The target is the UPF0102 protein BHV63_08070 from Rikenellaceae.

Target sequence: MSRTGELGAAGEELAVAWLRAHGFIIMDRNWRMGRYELDIVAARGDRVHFVEVKLRREGGLTRPEEAMTPAKGRALLRAANCYIETCGVMLDCQIDLIAVEYAPDGSTEVRYVPDAVTLRW

Starting nanobody, numbered sequentially along the chain: QVQLVESGGGLVQAGGSLRLSCTASGRTSSIGTVAWFRQAPGKERDRVSAILFSVGYTWYHDSVKGRFTISRDNAKNTVYLQMNSLKPEDTAVYYCAAKLRSRYLDLSGTVYWGQGTQVTVSS

A model of the two together, with the target as the first chain:
């Protein structure tokens, strides 16, 4: 695994740990079907959450909602719909963002942005 | 290609219990989610509980949490709703519904409904 892949995998592990600590049940990780990709699929309450994980370094103080480009949002909507149909989901869904922020001293912070992309049904 | 049959409804006094069954036949291996809904006269059909087969995740509406339990018996192709501490407000026709997994990228998953079973809770 490359150094970039190691940092990405570590960031995903922090996101999964955060989700579990906040009552989510993990359904899938790194789900792929054709061109569709989803980082984390998790359930809590009456909802299935499609969680995109984004690594951020200290000094990149862009608001979390600004980190989601329109093109990325559309890709996530298409992937989420594909998951819903191929896995037979009959619960409400939403797309969330988790930003894992690295400080120069190696410390990390996890920021959760619920409903970062509005699903159209 | 999937048929759902509910059973177990009836008349029961407040505080009593009933167990509903939803038995599936046909292409049951394709089921991804089963949910129970209920509809009282003049009201919309509301989701009461659900079970996602992939990881066994269960969900309950707040009005029934702690009183109702959804469970699955794969060998019998049956999903149960155990209803305890029943209240007059639980009176409704109860339906099970199943959403199938799609094998193709055309995203054409189908939801199948049972015929419903009446539950009446008297005071």
């Amino acid at each position: 695994m490359s150094r970039t892949g190691e940092l990405g995998a570590a960031g995903e592990e922090l996101a999964v740990a955060w989700l579990r600590a906040h009552g989510f049940i993990i359904m899938d990780r790194n789900w792929r079907m054709g061109r569709y990709e989803l980082d984390i699929v998790a359930a809590r309450g009456d909802r299935v959450h499609f969680v995109e994980v984004k690594l951020r370094r200290e000094g990149g103080l862009t608001r979390p909602e600004e980190a989601m480009t329109p093109a990325k949002g559309r890709a996530l909507l298409r992937a989420a719909n594909c998951y819903i149909e191929t896995c037979g989901v009959m619960l409400d869904c939403q797309i969330d963002l988790i930003a894992v922020e690295y400080a120069p001293d190696g410390s990390t912070e996890v920021r959760y942005v619920p409903d970062a992309v509005t699903l159209r049904w | 290609q999937v048929q759902l049959v509910e059973s177990g409804g009836g008349l029961v006094q407040a505080g009593g219990s009933l167990r509903l069954s939803c038995t599936a036949s046909g292409r049951t291996s394709s089921i991804g989610t089963v949910a129970w809904f209920r509809q009282a006269p003049g009201k919309e059909r509301d989701r009461v509980s659900a079970i996602l087969f992939s990881v066994g995740y269960t969900w309950y509406h707040d009005s029934v949490k702690g009183r109702f339990t959804i469970s699955r018996d794969n060998a019998k192709n049956t999903v149960y709703l155990q209803m305890n501490s029943l209240k007059p407000e639980d009176t409704a026709v109860y339906y099970c519904a199943a959403k199938l997994r799609s094998r193709y990228l055309d995203l054409s998953g189908t939801v199948y409904w049972g015929q419903g079973t009446q539950v009446t809770v008297s005071s």

All structures and binding outcomes here are computed predictions rather than measurements.

What happens when the nanobody receives Ser30Asp, Thr58Lys, Ser102Ala and Leu107Glu? The variant is expected to reduce affinity sharply, so the starting sequence remains the working design. In CDR3, Leu107 packs against the target's Cys82 and Glu85, whereas Glu107 only grazes Glu85. Ala102 retains a backbone hydrogen bond to that glutamate and adds packing, while positions 30 and 58 make no stable contact. Lost leucine packing is a plausible cause.

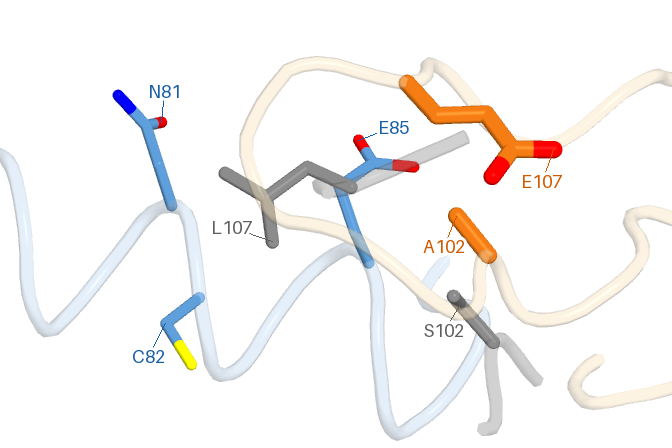
Ser102Ala and Leu107Glu near target Asn81, Cys82 and Glu85, with old side chains gray, new ones orange and target residues blue. The close-ups each come from a single predicted structure, whose polar contacts are dashed; the text follows the consensus of the predictions, so the two can differ.

How do Tyr57Gly in CDR2 and Leu100Val and Arg101Ile in CDR3 fare? A large reduction in affinity is expected, with no reliable pose. In the working design, Tyr57 lies against target Ile25, Ala43, Arg44 and Leu91 and hydrogen-bonds to the Gly45 backbone. Arg101 rests on target Thr86 and Cys87, while Leu100 is peripheral. Glycine cannot replace the ring's broad surface, although any of the three substitutions may contribute.

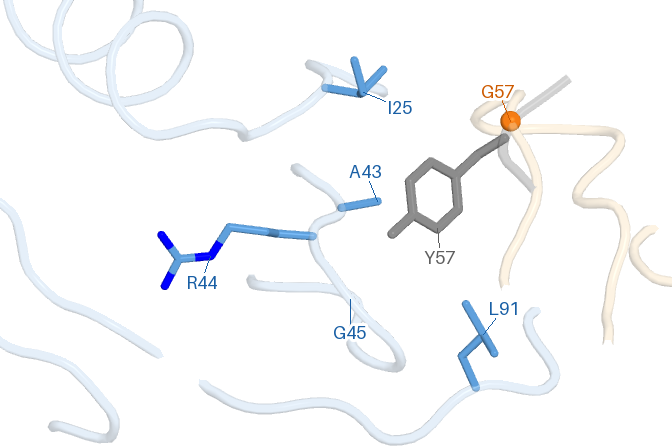
Tyr57Gly overlaid on the earlier pose, with target Ile25, Ala43, Arg44, Gly45 and Leu91.

What follows from Lys99Arg, Leu100Asn, Leu105Phe and Ser108Asn, all in CDR3? They are expected to reduce affinity greatly, and the complex cannot be modelled confidently. Lys99 is the natural suspect: it forms a salt bridge with target Glu85, packs along Gly88, Val89 and Met90, and hydrogen-bonds to the Val89 backbone. The other three original residues only brush the target.

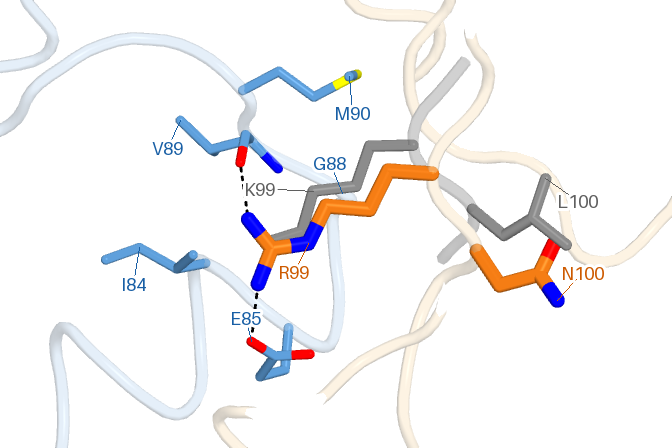
Lys99Arg and Leu100Asn beside target Ile84, Glu85, Gly88, Val89 and Met90.

What does Leu107Glu do alone? It is expected to reduce affinity substantially. Packing on the target helix at Cys82 and Glu85 dwindles to a faint touch of Glu85. In this CDR3, trading a hydrophobic contact for a negative charge near another carboxylate is probably costly, and could account for the first variant's result.

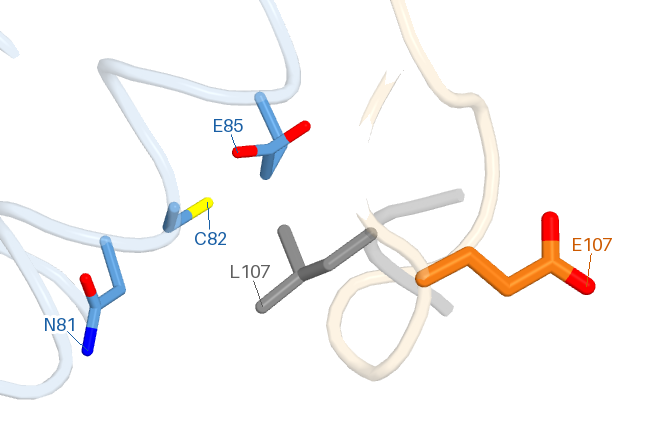
Leu107Glu near target Asn81, Cys82 and Glu85.

How does Lys99Arg fare by itself? Affinity is expected to fall steeply, and no dependable pose emerges. The positive charge survives, so charge alone is insufficient. Lysine's slender chain and compact amino group probably fit between target Glu85 and the Gly88–Met90 loop in a way that arginine's broad, flat tip cannot.

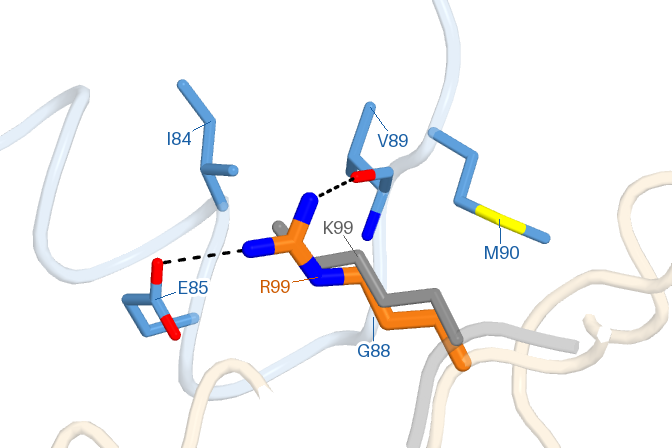
Lys99Arg with target Ile84, Glu85, Gly88, Val89 and Met90.

What about Ala50Trp and Ser54Thr in CDR2, with Arg101Ala in CDR3? This variant is expected to reduce affinity markedly, leaving its placement uncertain. Ala50 and Ser54 lie at the fringes of target Leu91 and Met27, respectively. Tryptophan may crowd the interface, and alanine is too short to cover target Thr86 and Cys87 as Arg101 does, but these effects cannot be separated.

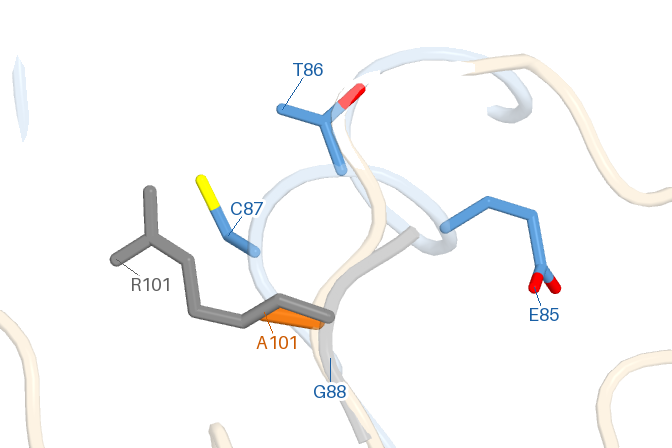
Arg101Ala beside target Glu85, Thr86, Cys87 and Gly88.

Where do Leu52Phe, Leu107Lys and Ser108Asp lead? They are expected to reduce affinity severely, without a credible pose. Leu52 in CDR2 packs against target Met27 and Leu91, where a rigid ring might fit poorly. The variant also replaces the leucine that lies on target Cys82 and introduces an acid near Glu85, so there are several possible causes.

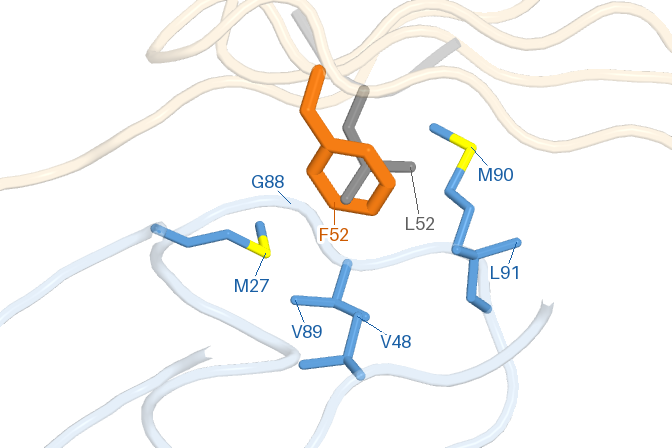
Leu52Phe with target Met27, Val48 and the Gly88–Leu91 stretch.

What is the effect of Tyr57Phe? A major reduction in affinity is expected, and the model finds no convincing arrangement. Phenylalanine keeps the ring and lacks only the hydroxyl. This suggests that tyrosine's hydrogen bond to the target's Gly45 backbone is important in positioning CDR2.

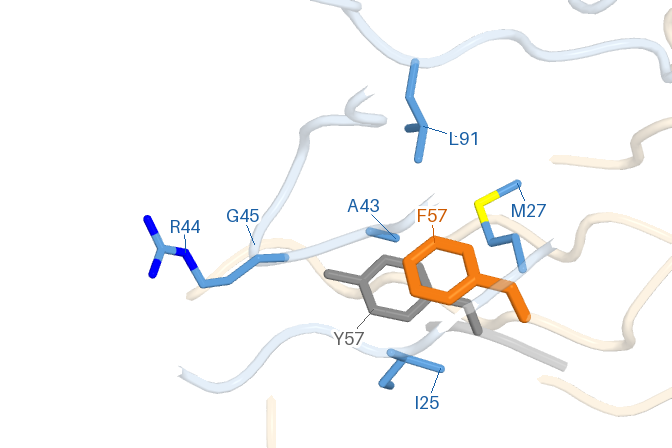
Tyr57Phe among target Ile25, Met27, Ala43, Arg44, Gly45 and Leu91.

How do Leu52Ile, Ser102Ala and Ser108Lys perform together? They are expected to enhance affinity, and this variant becomes the working design. Ile52 preserves packing on target Met27 and Leu91. Ala102 keeps its backbone hydrogen bond to target Glu85 and now packs against it, as does Lys108, where serine had scarcely reached. Fuller coverage of this acidic residue, with a positive charge nearby, may explain the gain, though no substitution can be credited individually.

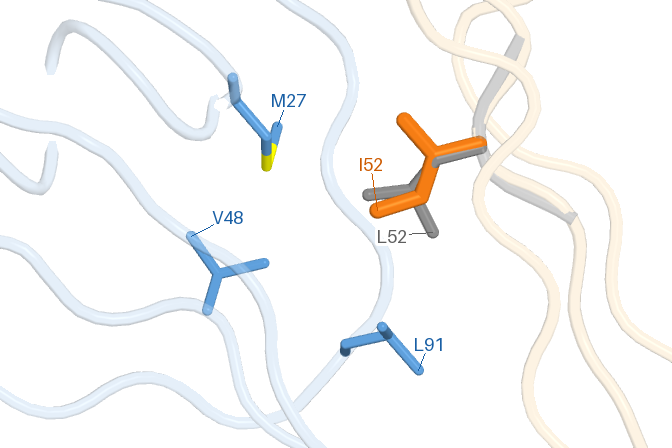
Leu52Ile with target Met27, Val48 and Leu91.

What does Tyr57Asn do to this design? It is expected to reduce affinity drastically, and the pose becomes unreliable. Asparagine can form hydrogen bonds, but probably cannot reach the target's Gly45 backbone or cover Ile25, Ala43 and Arg44. Taken with phenylalanine, the result suggests that the site needs both ring and hydroxyl.

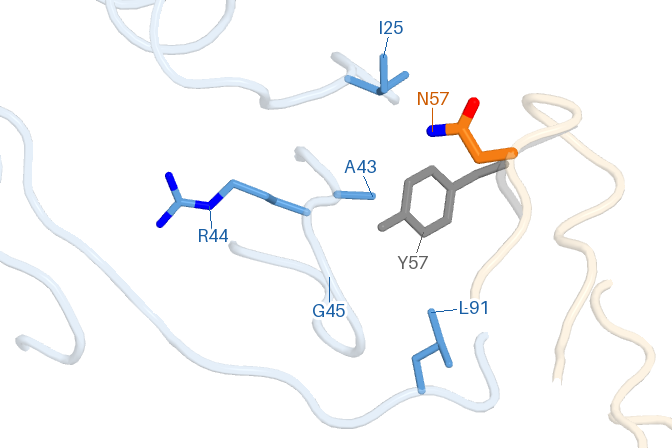
Tyr57Asn superimposed on the earlier pose, with target Ile25, Ala43, Arg44, Gly45 and Leu91.

How does Leu100Trp in CDR3 fare? The substitution is expected to enhance affinity and joins the working design. Like leucine, tryptophan only skims target Glu85 and Gly88, and the nanobody's Tyr57 loses its packing on target Leu91. The contacts do not explain the gain.

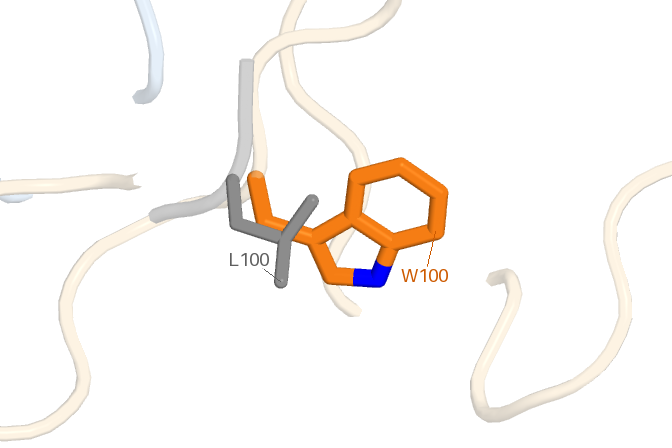
Leu100Trp, with no target residue near enough to be drawn.

What comes of Gly32Ser, Val55Ile, Lys99Arg and Ala102Ser? Affinity is expected to drop heavily, with no trustworthy pose. Lys99Arg was already damaging alone and may suffice here. The others add bulk in CDR1 near target Cys87 and Gly88, enlarge the valine resting on target Met27, and restore a serine that did not pack on target Glu85.

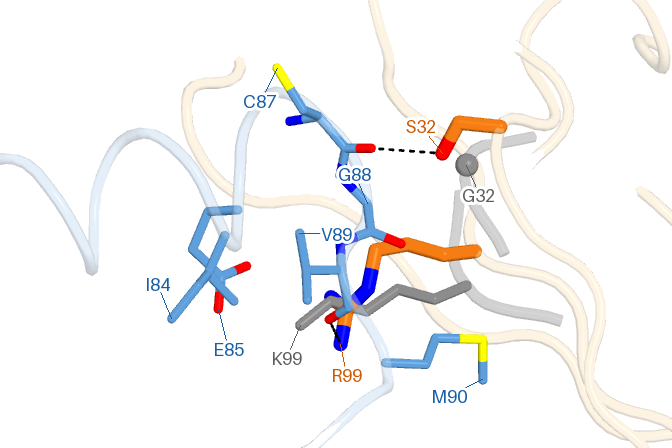
Lys99Arg and Gly32Ser with target Ile84, Glu85 and the Cys87–Met90 stretch.

What results from Gly56Asp in CDR2 with Leu107Glu, Gly109Arg and Thr110Pro in CDR3? The combination is expected to enhance affinity, and all four enter the working design. Asp56 and Pro110 make no lasting target contact, and Arg109 keeps glycine's backbone hydrogen bond to target Glu85. Elsewhere, framework Arg47 gains a salt bridge to target Asp46. Lys99 gains packing on target Ile84 but loses its hydrogen bond to Val89, and Leu105 stops packing on target Met33.

Unlike in the starting design, Leu107 here only grazes target Glu85, so glutamate has little packing to disrupt. Nearby Lys108 and Arg109 may also offset its charge. Which substitution drives the gain is unresolved.

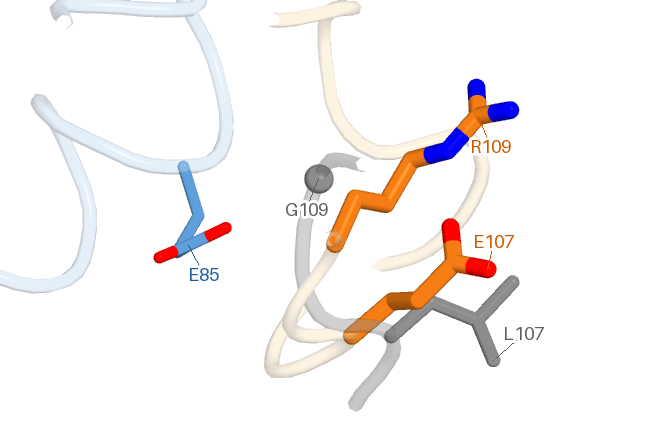
Gly109Arg and Leu107Glu near target Glu85.

What do Gly32Lys, Lys99Asp and Trp100Tyr bring? They are expected to reduce affinity strongly, and the pose shifts. Asp99 loses lysine's salt bridge to target Glu85 and retains just a glancing contact with Met90. Lys32 now packs on target Cys87, and Tyr100 on Ile84 and Val89. However, the nanobody's Thr33 loses its backbone pairing with target Gly88, and Arg47 switches from target Asp46 to Asp92. The new contacts apparently cannot replace the original anchors.

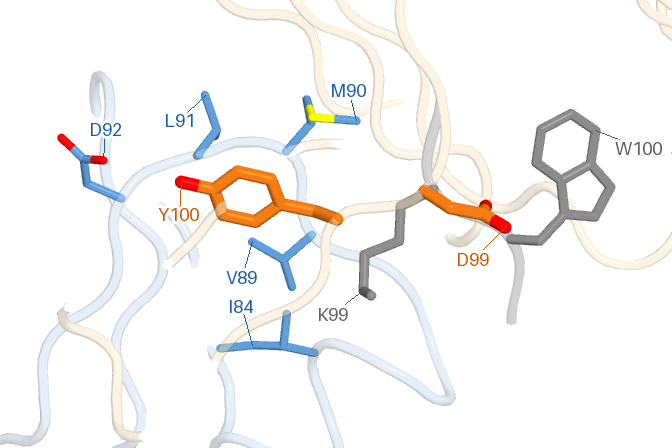
Trp100Tyr and Lys99Asp, with the old binder laid onto the new pose, near target Ile84 and Val89–Asp92.

What does Leu105Tyr in CDR3 change? It is expected to leave affinity about the same, so the working design keeps leucine. That residue lightly brushes target Met33, Tyr36 and Cys82, whereas tyrosine packs on Tyr36. An added aromatic contact at this edge seems to bring little net benefit.

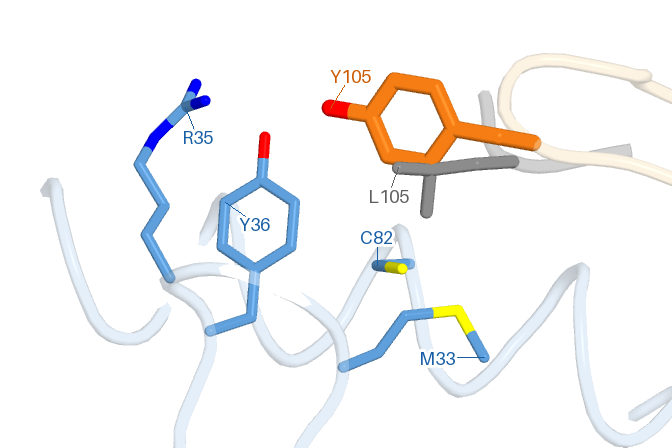
Leu105Tyr with target Met33, Arg35, Tyr36 and Cys82.

How does Gly32Asp in CDR1 fare? A large reduction in affinity is expected. Glycine lightly touches target Cys87 and Gly88, and aspartate only Cys87, but neighboring Thr33 loses its backbone pairing with Gly88 and its hydrogen bond to the Met90 backbone. Arg47 again trades target Asp46 for Asp92, and new contacts from Arg47 to target Met90 and Val55 to target Ile25 do not compensate. Glycine's small size or flexibility probably lets CDR1 lie close to the target loop.

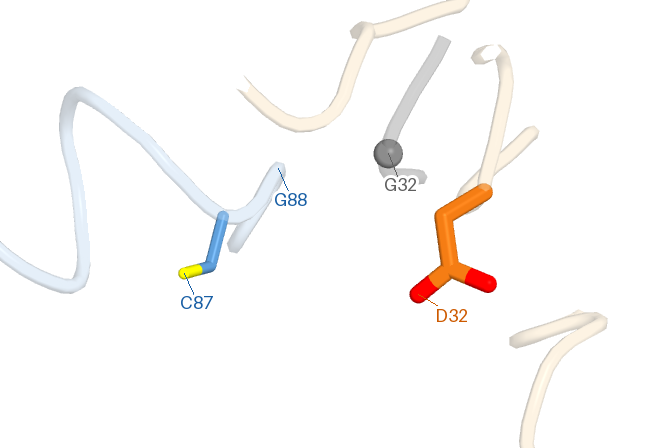
Gly32Asp beside target Cys87 and Gly88.

What happens with Gly32Ser, Trp100Arg and Asp106Tyr? They are expected to reduce affinity considerably, and no pose is well supported. All three original residues touch the target only lightly, Asp106 at Tyr36. Losing Gly32 may again disturb CDR1, and the variant also removes the tryptophan that helped earlier, so the cause remains uncertain.

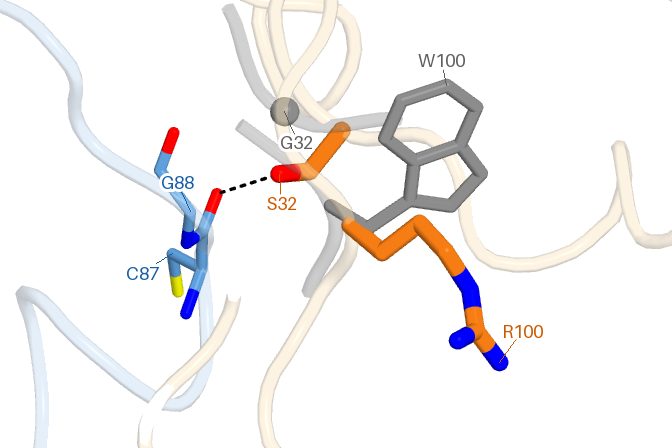
Gly32Ser and Trp100Arg near target Cys87 and Gly88.

The best design overall carries Leu52Ile, Gly56Asp, Leu100Trp, Ser102Ala, Leu107Glu, Ser108Lys, Gly109Arg and Thr110Pro. Together they are expected to enhance affinity greatly over the start, with a confidently modelled interface.

Final sequence: QVQLVESGGGLVQAGGSLRLSCTASGRTSSIGTVAWFRQAPGKERDRVSAIIFSVDYTWYHDSVKGRFTISRDNAKNTVYLQMNSLKPEDTAVYYCAAKWRARYLDEKRPVYWGQGTQVTVSS

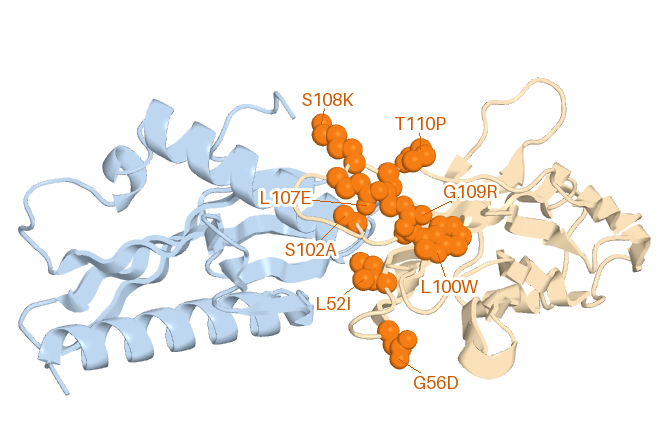
The whole final complex, with the target pale blue, the nanobody pale orange and side chains that differ from the start as orange spheres.

The predictions favor a binder that grips the target's helix end and following loop, from Ile84 to Leu91. Lys99 supplies the salt bridge to target Glu85, supported by backbone hydrogen bonds from positions 102 and 109 and packing from Ala102 and Lys108. Arg101 covers target Thr86 and Cys87. Thr33 hydrogen-bonds to the target loop, apparently helped by glycine at 32, and joins the small nonpolar Ala35, Ala97 and Val111 around target Met90. Tryptophan is favored at 100 despite little direct contact.

On the adjoining target surface, the models favor aliphatic side chains at binder positions 52 and 55 against Met27, and tyrosine at 57 to provide both a ring and a hydrogen bond to Gly45. The binder's Trp59 and Arg47 engage target Asp46. The predictions argue against replacing Lys99 or Tyr57, even conservatively, against adding a side chain at 32, and against an acid at 107 while leucine there still packs on the target helix.